Improving a nanobody against an OsmC family peroxiredoxin

The target is an OsmC family peroxiredoxin from Planococcaceae. The site is mostly helical and mixes hydrophobic side chains with lysines, which offer both a charged tip and a nonpolar stem.

Target sequence: MKFTMKEEGYDVTTAFGTIPVNGNEETGFKPGELLVASIVVCSASVLRKVLEKMRMPADEVLVDVRSVERDEENGNRFSSIHFHLTIIGDAVKEERLEKAVEVATKNCAMIQTVKDVIDIQKTYEWQPSKKD

Starting nanobody: QVQLQESGGGLVQAGGSLRLSCAASGSTEGFFYSGWYRQAPGKQRELLASIFNDIVTEYADSVKDRFTISRDNAKNTVYLQINSLKPEDTAVYYCNSDRLDYSFREDSYWGQGTQVTVSS

This is the structural model for those sequences.
């Protein structure tokens, strides 16, 4: 990774590309939002793989961050993150989702990295396949 | 490098039982899935049982009441108990274990197989 100092924050260059990271949401990605995104994308991506191995592949897995809480007494760190998963598809068996989400949580490296500091709360719901 | 080795196959009379073992050598870090499969001559490989960590087990309808998958984490070994065996259970039995890496890529590992033969 390469880091180029800017007037605000840094440009971060990876093998895939360059993104601006700073505290001004009009000109860059906030560090805190990148942390939340990494946790959420990891969790949802692992869930998609788990569902495939359980032979109930989802048509879509939608994610919505419902709340983010901070601990002002410890440097304003995240204390809890709640996100909601909408799992869409006729192949998905709703009664098996609790276990699938549990497996996905255990195998999500980002959740396991932060679990002793951030309370990760996941909720989910099932929906049938969308009609074309 | 992970290697899987099946054992416990053999010749058994109808109505009998066997316990198949799948021992892993090497690091099993990041493993989330193990499955038992079988393949009879001229047929496609079929999934019999799955285990996801220590969280959930699943079975094909054809074997649901006769087969049991389990895991011993201390020995890095996955088992398949196969009961009430029928001649149609005759096949080569394979174990499979899958790992997720940090890039969400799935690596799949297979054993060499163990023969189960059920006589009338």
């Amino acid at each position: 990774m390469k880091f180029t100092m800017k007037e605000e924050g840094y440009d971060v260059t990876t093998a895939f590309g360059t993104i601006p990271v700073n505290g001004n949401e009009e000109t860059g990605f906030k560090p805190g939002e990148l942390l939340v995104a990494s946790i959420v994308v990891c969790s949802a991506s692992v869930l998609r793989k788990v569902l495939e191995k359980m032979r109930m592949p989802a048509d879509e897995v939608l994610v919505d961050v419902r709340s983010v809480e901070r601990d002002e007494e410890n440097g304003n760190r995240f204390s809890s993150i709640h996100f909601h998963l909408t799992i869409i598809g006729d192949a998905v068996k709703e009664e098996r989702l609790e276990k699938a989400v549990e497996v996905a949580t255990k195998n999500c490296a980002m959740i396991q990295t932060v679990k002793d500091v951030i309370d990760i709360q996941k909720t989910y719901e099932w929906q049938p396949s969308k009609k074309d | 490098q992970v290697q899987l080795q099946e054992s416990g196959g053999g010749l058994v009379q109808a109505g009998g039982s066997l316990r198949l073992s799948c021992a892993a050598s090497g690091s099993t870090e990041g493993f989330f899935y193990s499955g038992w499969y079988r393949q009879a001559p001229g047929k496609q490989r079929e999934l019999l049982a799955s285990i996801f960590n220590d969280i959930v087990t699943e079975y094909a309808d054809s074997v649901k009441d006769r087969f049991t998958i389990s895991r011993d984490n201390a020995k890095n070994t996955v088992y398949l108990q196969i009961n009430s065996l029928k001649p149609e259970d005759t096949a080569v039995y394979y174990c499979n274990s899958d790992r997720l890496d940090y890039s969400f890529r799935e690596d799949s590992y297979w054993g060499q197989g163990t023969q189960v033969t059920v006589s009338s």

Numbering is sequential along each chain, not by an antibody scheme. All structures are modelled, and every verdict on binding is predicted from them rather than measured.

At the start, the binder's CDR1 loop lies against target V50, K53 and N107. CDR2 reaches target K53, M54 and the stretch from R96 to N107, while CDR3 mainly follows C42 to K53. Below, mutated positions are always the binder's, and the residues they touch are the target's.

Mutant 1. We change F to Y at position 52, which rests against K53, M54 and V103, and D to W at position 98, which forms a salt bridge with K53. Computed binding goes down. Tyrosine keeps the same partners and tryptophan leans on K53. Binder E106 switches its salt bridge from target K53 to K49, nearing the like-charged E52. The added bulk may disturb this neighbourhood.

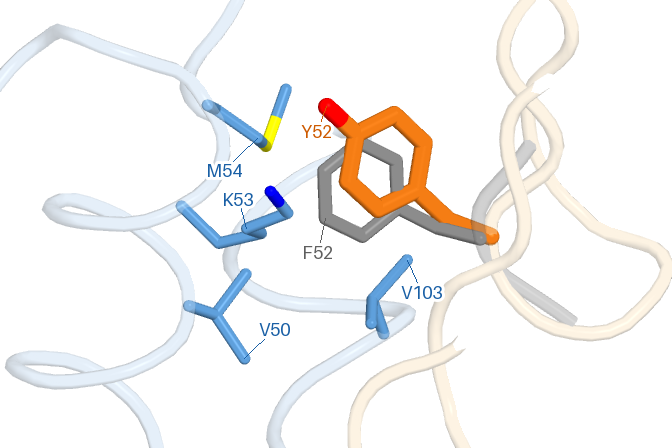
F to Y at position 52 near target K53, M54 and V103, with the old side chain gray, the new orange and the target's residues blue. The close-ups each come from a single predicted structure, whose polar contacts are dashed; only those that persist from model to model count as bonds in the text.

Mutant 2. The mutations are F to W at position 32, which touches V50, K53 and N107, and N to R at position 53, which touches K106 and hydrogen-bonds to N107. This mutant scores far below the start. Tryptophan trades K53 for K49, and arginine only grazes N107, without the hydrogen bond. Either replacement may be too large.

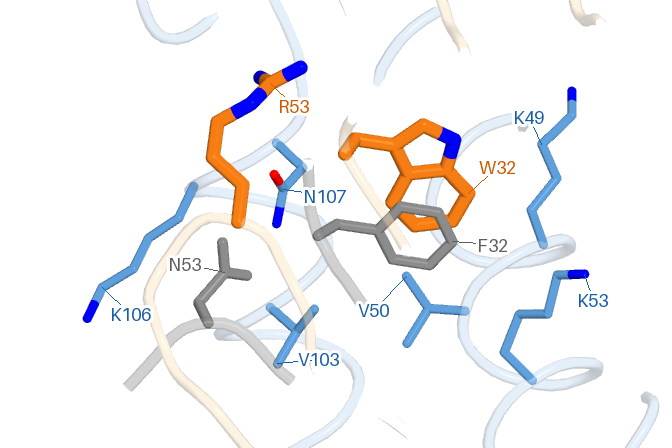
F to W at position 32 and N to R at position 53, near target K49, V50 and N107.

Mutant 3. Y to I at position 59, which has no stable contact, accompanies F to L at position 104, which covers C42 and S45. The pair comes out far behind in the prediction. The binder cannot be placed reliably, so contacts offer no explanation.

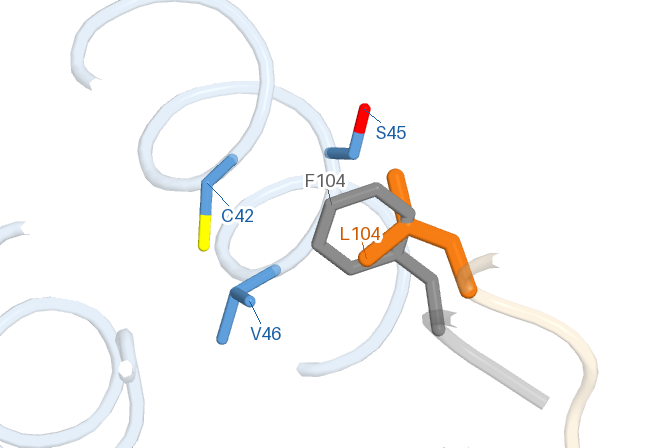
F to L at position 104, near target C42, S45 and V46.

Mutant 4. We change D to N at position 98, the salt-bridge partner of K53, and L to F at position 100, which touches V46 and K49. Computed binding goes up, and this becomes the working design. Phenylalanine keeps both contacts and adds N107, while binder I55 shifts from target K106 to K99. Target K53 loses both its salt bridges to the binder. Broader packing may outweigh them, though neither mutation is tested alone.

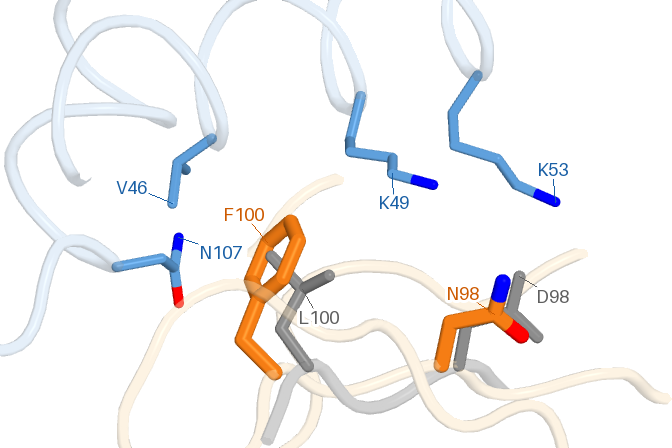
L to F at position 100 and D to N at position 98, near target V46, K49, K53 and N107.

Mutant 5. I to K at position 55, nestled against K99, E102 and V103, comes with E to Y at position 106, which brushes K49 and K53. The result scores far below the working design. Tyrosine meets K49, but the lysine finds no lasting partner, and binder F100 loses target N107. Lost hydrophobic packing is a plausible cause.

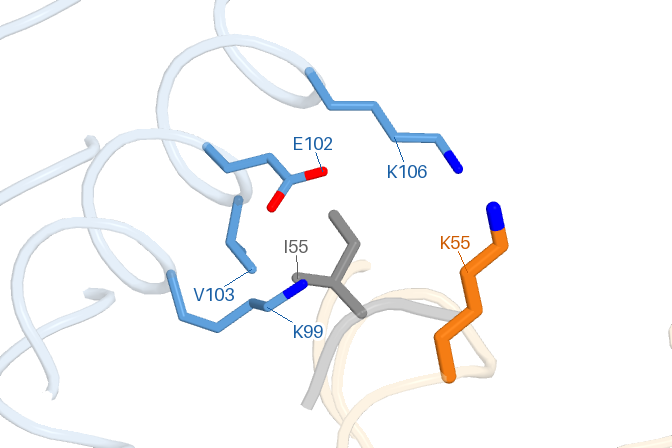
I to K at position 55, near target K99, E102 and V103.

Mutant 6. Here we change I to P at position 55, beside K99, E102 and V103, and F to W at position 104, now touching V41, C42 and S45. Computed binding drops sharply. Proline holds no contact, tryptophan loses V41, and binder D54 approaches the like-charged target E102. Proline's constrained backbone may reshape CDR2.

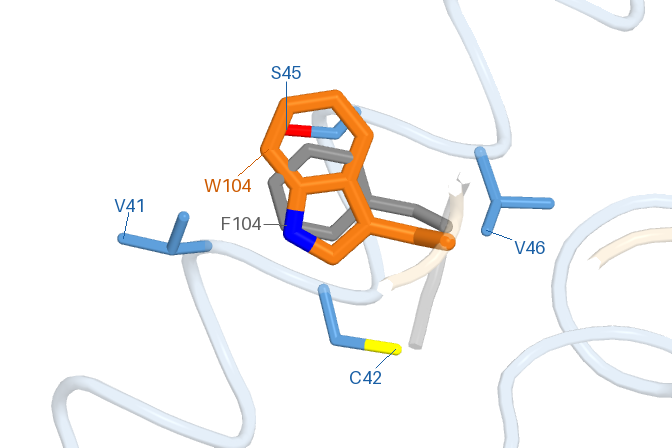
F to W at position 104, near target V41, C42 and S45.

Mutant 7. We change F to H at positions 32 and 100. The first ring touches V50 and K53, the second V46 and K49, and both reach N107. The mutant falls far behind in the prediction, with no dependable placement. Histidine may be too polar for this patch.

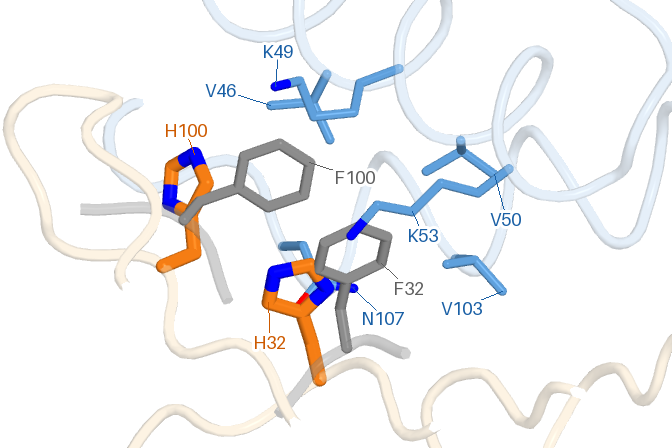
F to H at positions 32 and 100, near target V46, V50 and N107.

Mutant 8. I to N at position 55, which contacts K99, E102 and V103, joins S to N at position 103, which skims C42 and V46. Computed binding goes down steeply. Neither asparagine settles against the target, suggesting again that isoleucine's packing matters.

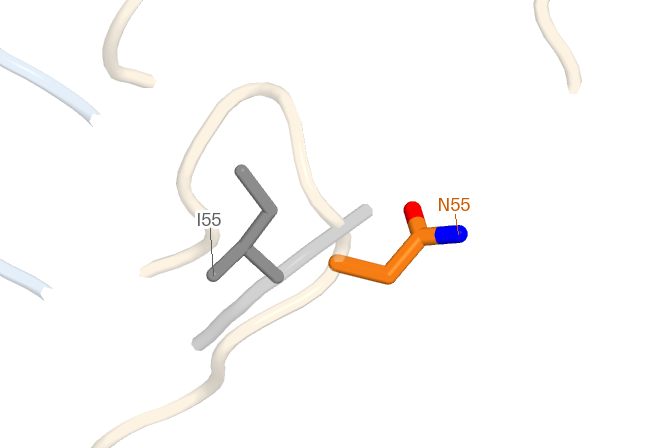
I to N at position 55, with the old binder overlaid on the new pose and no target residue close enough to draw.

Mutant 9. We change F to M at position 52, against K53, M54 and V103, and N to T at position 53, which touches K106 and hydrogen-bonds to N107. This scores below the working design. Both replacements preserve those interactions, so the contacts leave the decline unexplained.

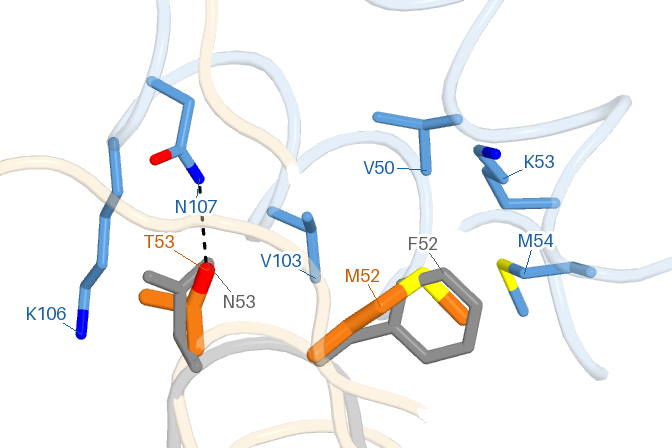
F to M at position 52 and N to T at position 53, near target M54, V103 and N107.

Mutant 10. Y to S at position 33, which leans on K53, is paired with N to F at position 53, the partner of K106 and N107. The pair lands far behind in the prediction, and its placement is uncertain. Serine probably covers less surface, and phenylalanine's side chain cannot supply the hydrogen bond.

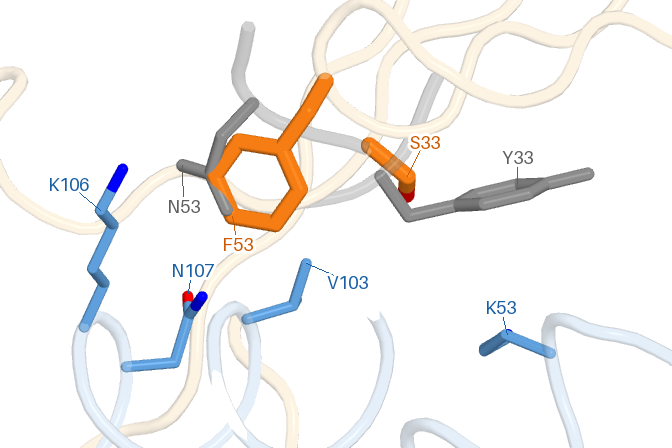
N to F at position 53 and Y to S at position 33, near target K53, K106 and N107.

Mutant 11. The mutations are F to R at position 32, against V50, K53 and N107, and N to K at position 98, which grazes K53. Computed binding falls a long way. No reliable complex emerges, but two new positive charges could be repelled by target K53.

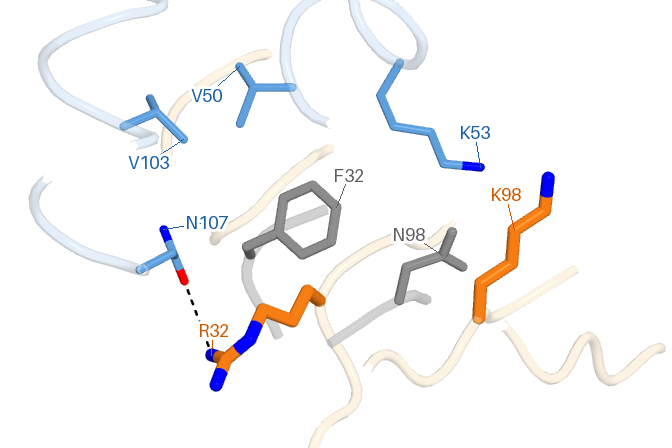
F to R at position 32 and N to K at position 98, near target V50, K53 and N107.

Mutant 12. We change N to Y at position 96, lightly touching K53, and F to R at position 104, covering V41, C42 and S45. The mutant scores far below the working design. Tyrosine hydrogen-bonds to K53, but arginine makes no stable contact and binder F100 loses target N107. The new bond apparently cannot offset the lost packing.

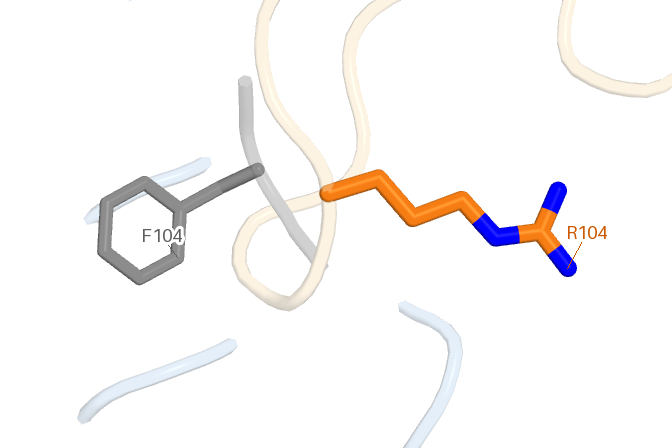
F to R at position 104, with the old binder overlaid on the new pose and no target residue close enough to draw.

Mutant 13. F to L at position 32, touching V50, K53 and N107, comes with V to R at position 56, touching K99. This comes out far behind in the prediction, without a trustworthy placement. Leucine may fill too little space, or arginine may be repelled by target K99.

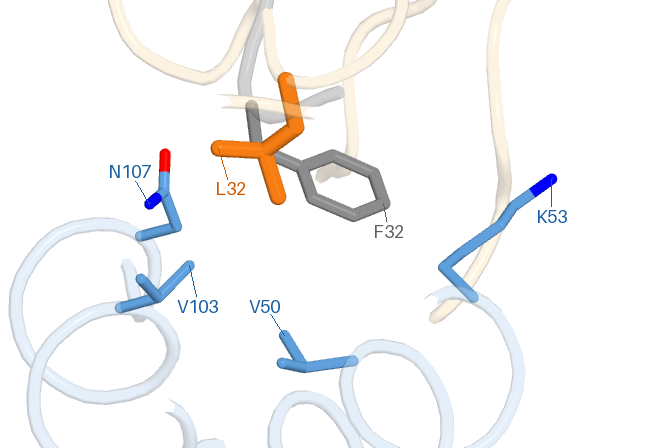
F to L at position 32, near target V50, K53 and N107.

Mutant 14. We change I to L at position 55, against K99, E102 and V103, and E to K at position 106, at the fringe of K49 and K53. Computed binding goes down sharply. Leucine loses K99, and the new lysine sits near target K53. Repulsion and altered shape may both contribute.

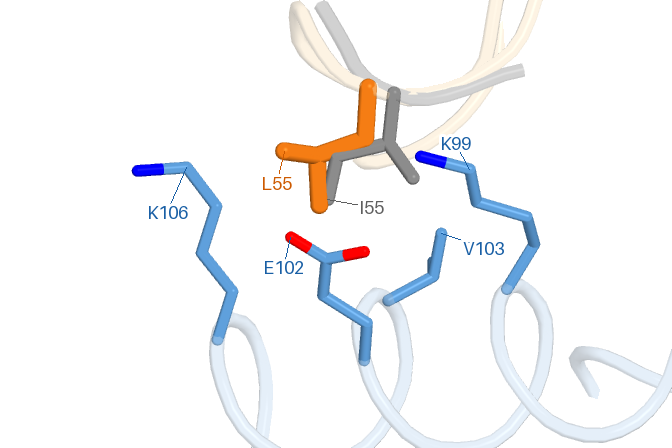
I to L at position 55, near target K99, E102 and V103.

Mutant 15. F to D at position 32, on V50, K53 and N107, joins F to M at position 52, on K53, M54 and V103. Together they score far below the working design. Methionine adds V50, but aspartate keeps only N107, and binder F100 loses target V46. A short, charged side chain probably suits this patch poorly.

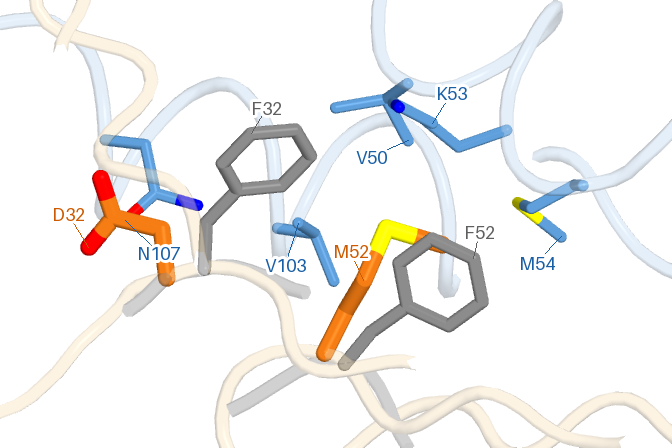
F to M at position 52 and F to D at position 32, near target V50, M54 and N107.

Mutant 16. We change G to E at position 30, which has no stable contact, and E to V at position 106, which brushes K49 and K53. The mutant comes out ahead in the prediction and becomes the working design. Valine rests on K49, and glutamate just reaches target K106. Binder I55 regains target K106, while binder F104 loses C42. Packing on a lysine stem, charge attraction or both could be responsible.

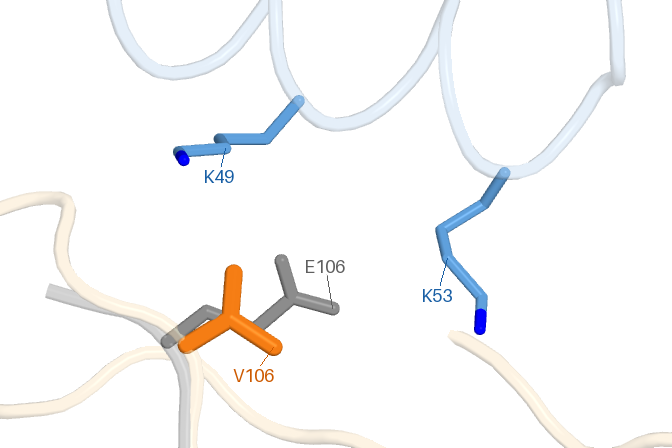
E to V at position 106, near target K49 and K53.

Mutant 17. V to L at position 56, touching K99, accompanies F to W at position 104, touching V41 and S45. Computed binding stays about level, so the working design is unchanged. Leucine adds M54 and tryptophan adds C42, yet extra contacts bring no clear gain. Tolerance of tryptophan here points to proline as the likelier problem in mutant 6.

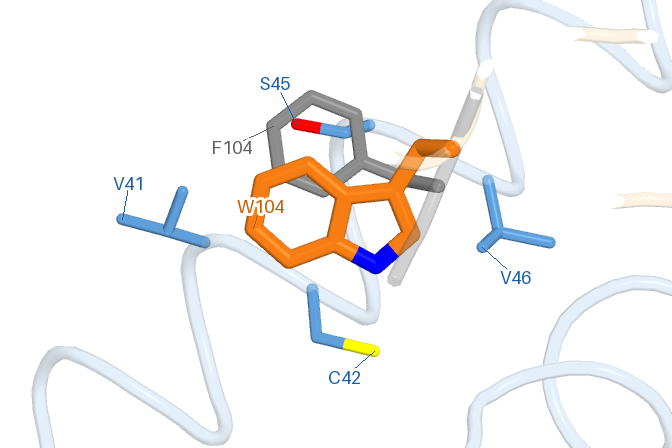
F to W at position 104, near target V41, C42 and S45.

The best design overall is mutant 16, which scores above the start and has a confidently predicted interface. It carries G to E at position 30, D to N at position 98, L to F at position 100 and E to V at position 106.

Final sequence: QVQLQESGGGLVQAGGSLRLSCAASGSTEEFFYSGWYRQAPGKQRELLASIFNDIVTEYADSVKDRFTISRDNAKNTVYLQINSLKPEDTAVYYCNSNRFDYSFRVDSYWGQGTQVTVSS

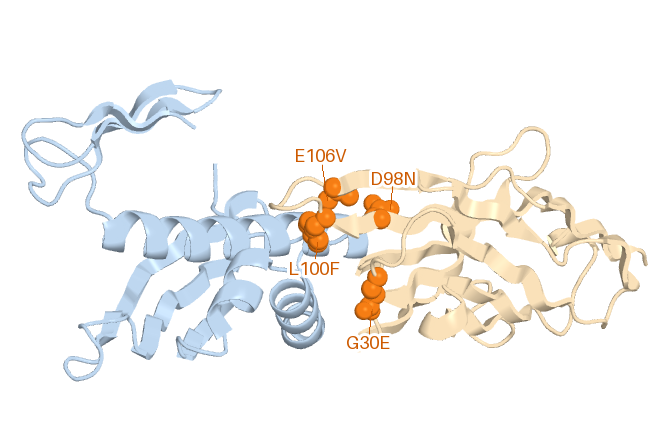
The final complex, with the target pale blue, the binder pale orange and side chains that differ from the start as orange spheres.

The predictions favor a binder that covers this target's hydrophobic residues and lysine stems, although paired mutations make each position's preference an inference. Phenylalanines at binder positions 32, 52 and 100, with Y33, form an aromatic centre over target V46, K49, V50, K53, M54 and V103. Binder N53 supplies a hydrogen bond to target N107, and binder E58 a salt bridge to target R96. Around them, the favored choices are isoleucine at 55, valine or leucine at 56, an aromatic ring at 104, and the pairings of N98 with F100 and E30 with V106.

The predictions argue against adding positive charge near the target's lysines, putting bulky residues at binder position 53 or proline at 55, and replacing the hydrophobic anchors at 32, 55, 100 and 104 with polar side chains.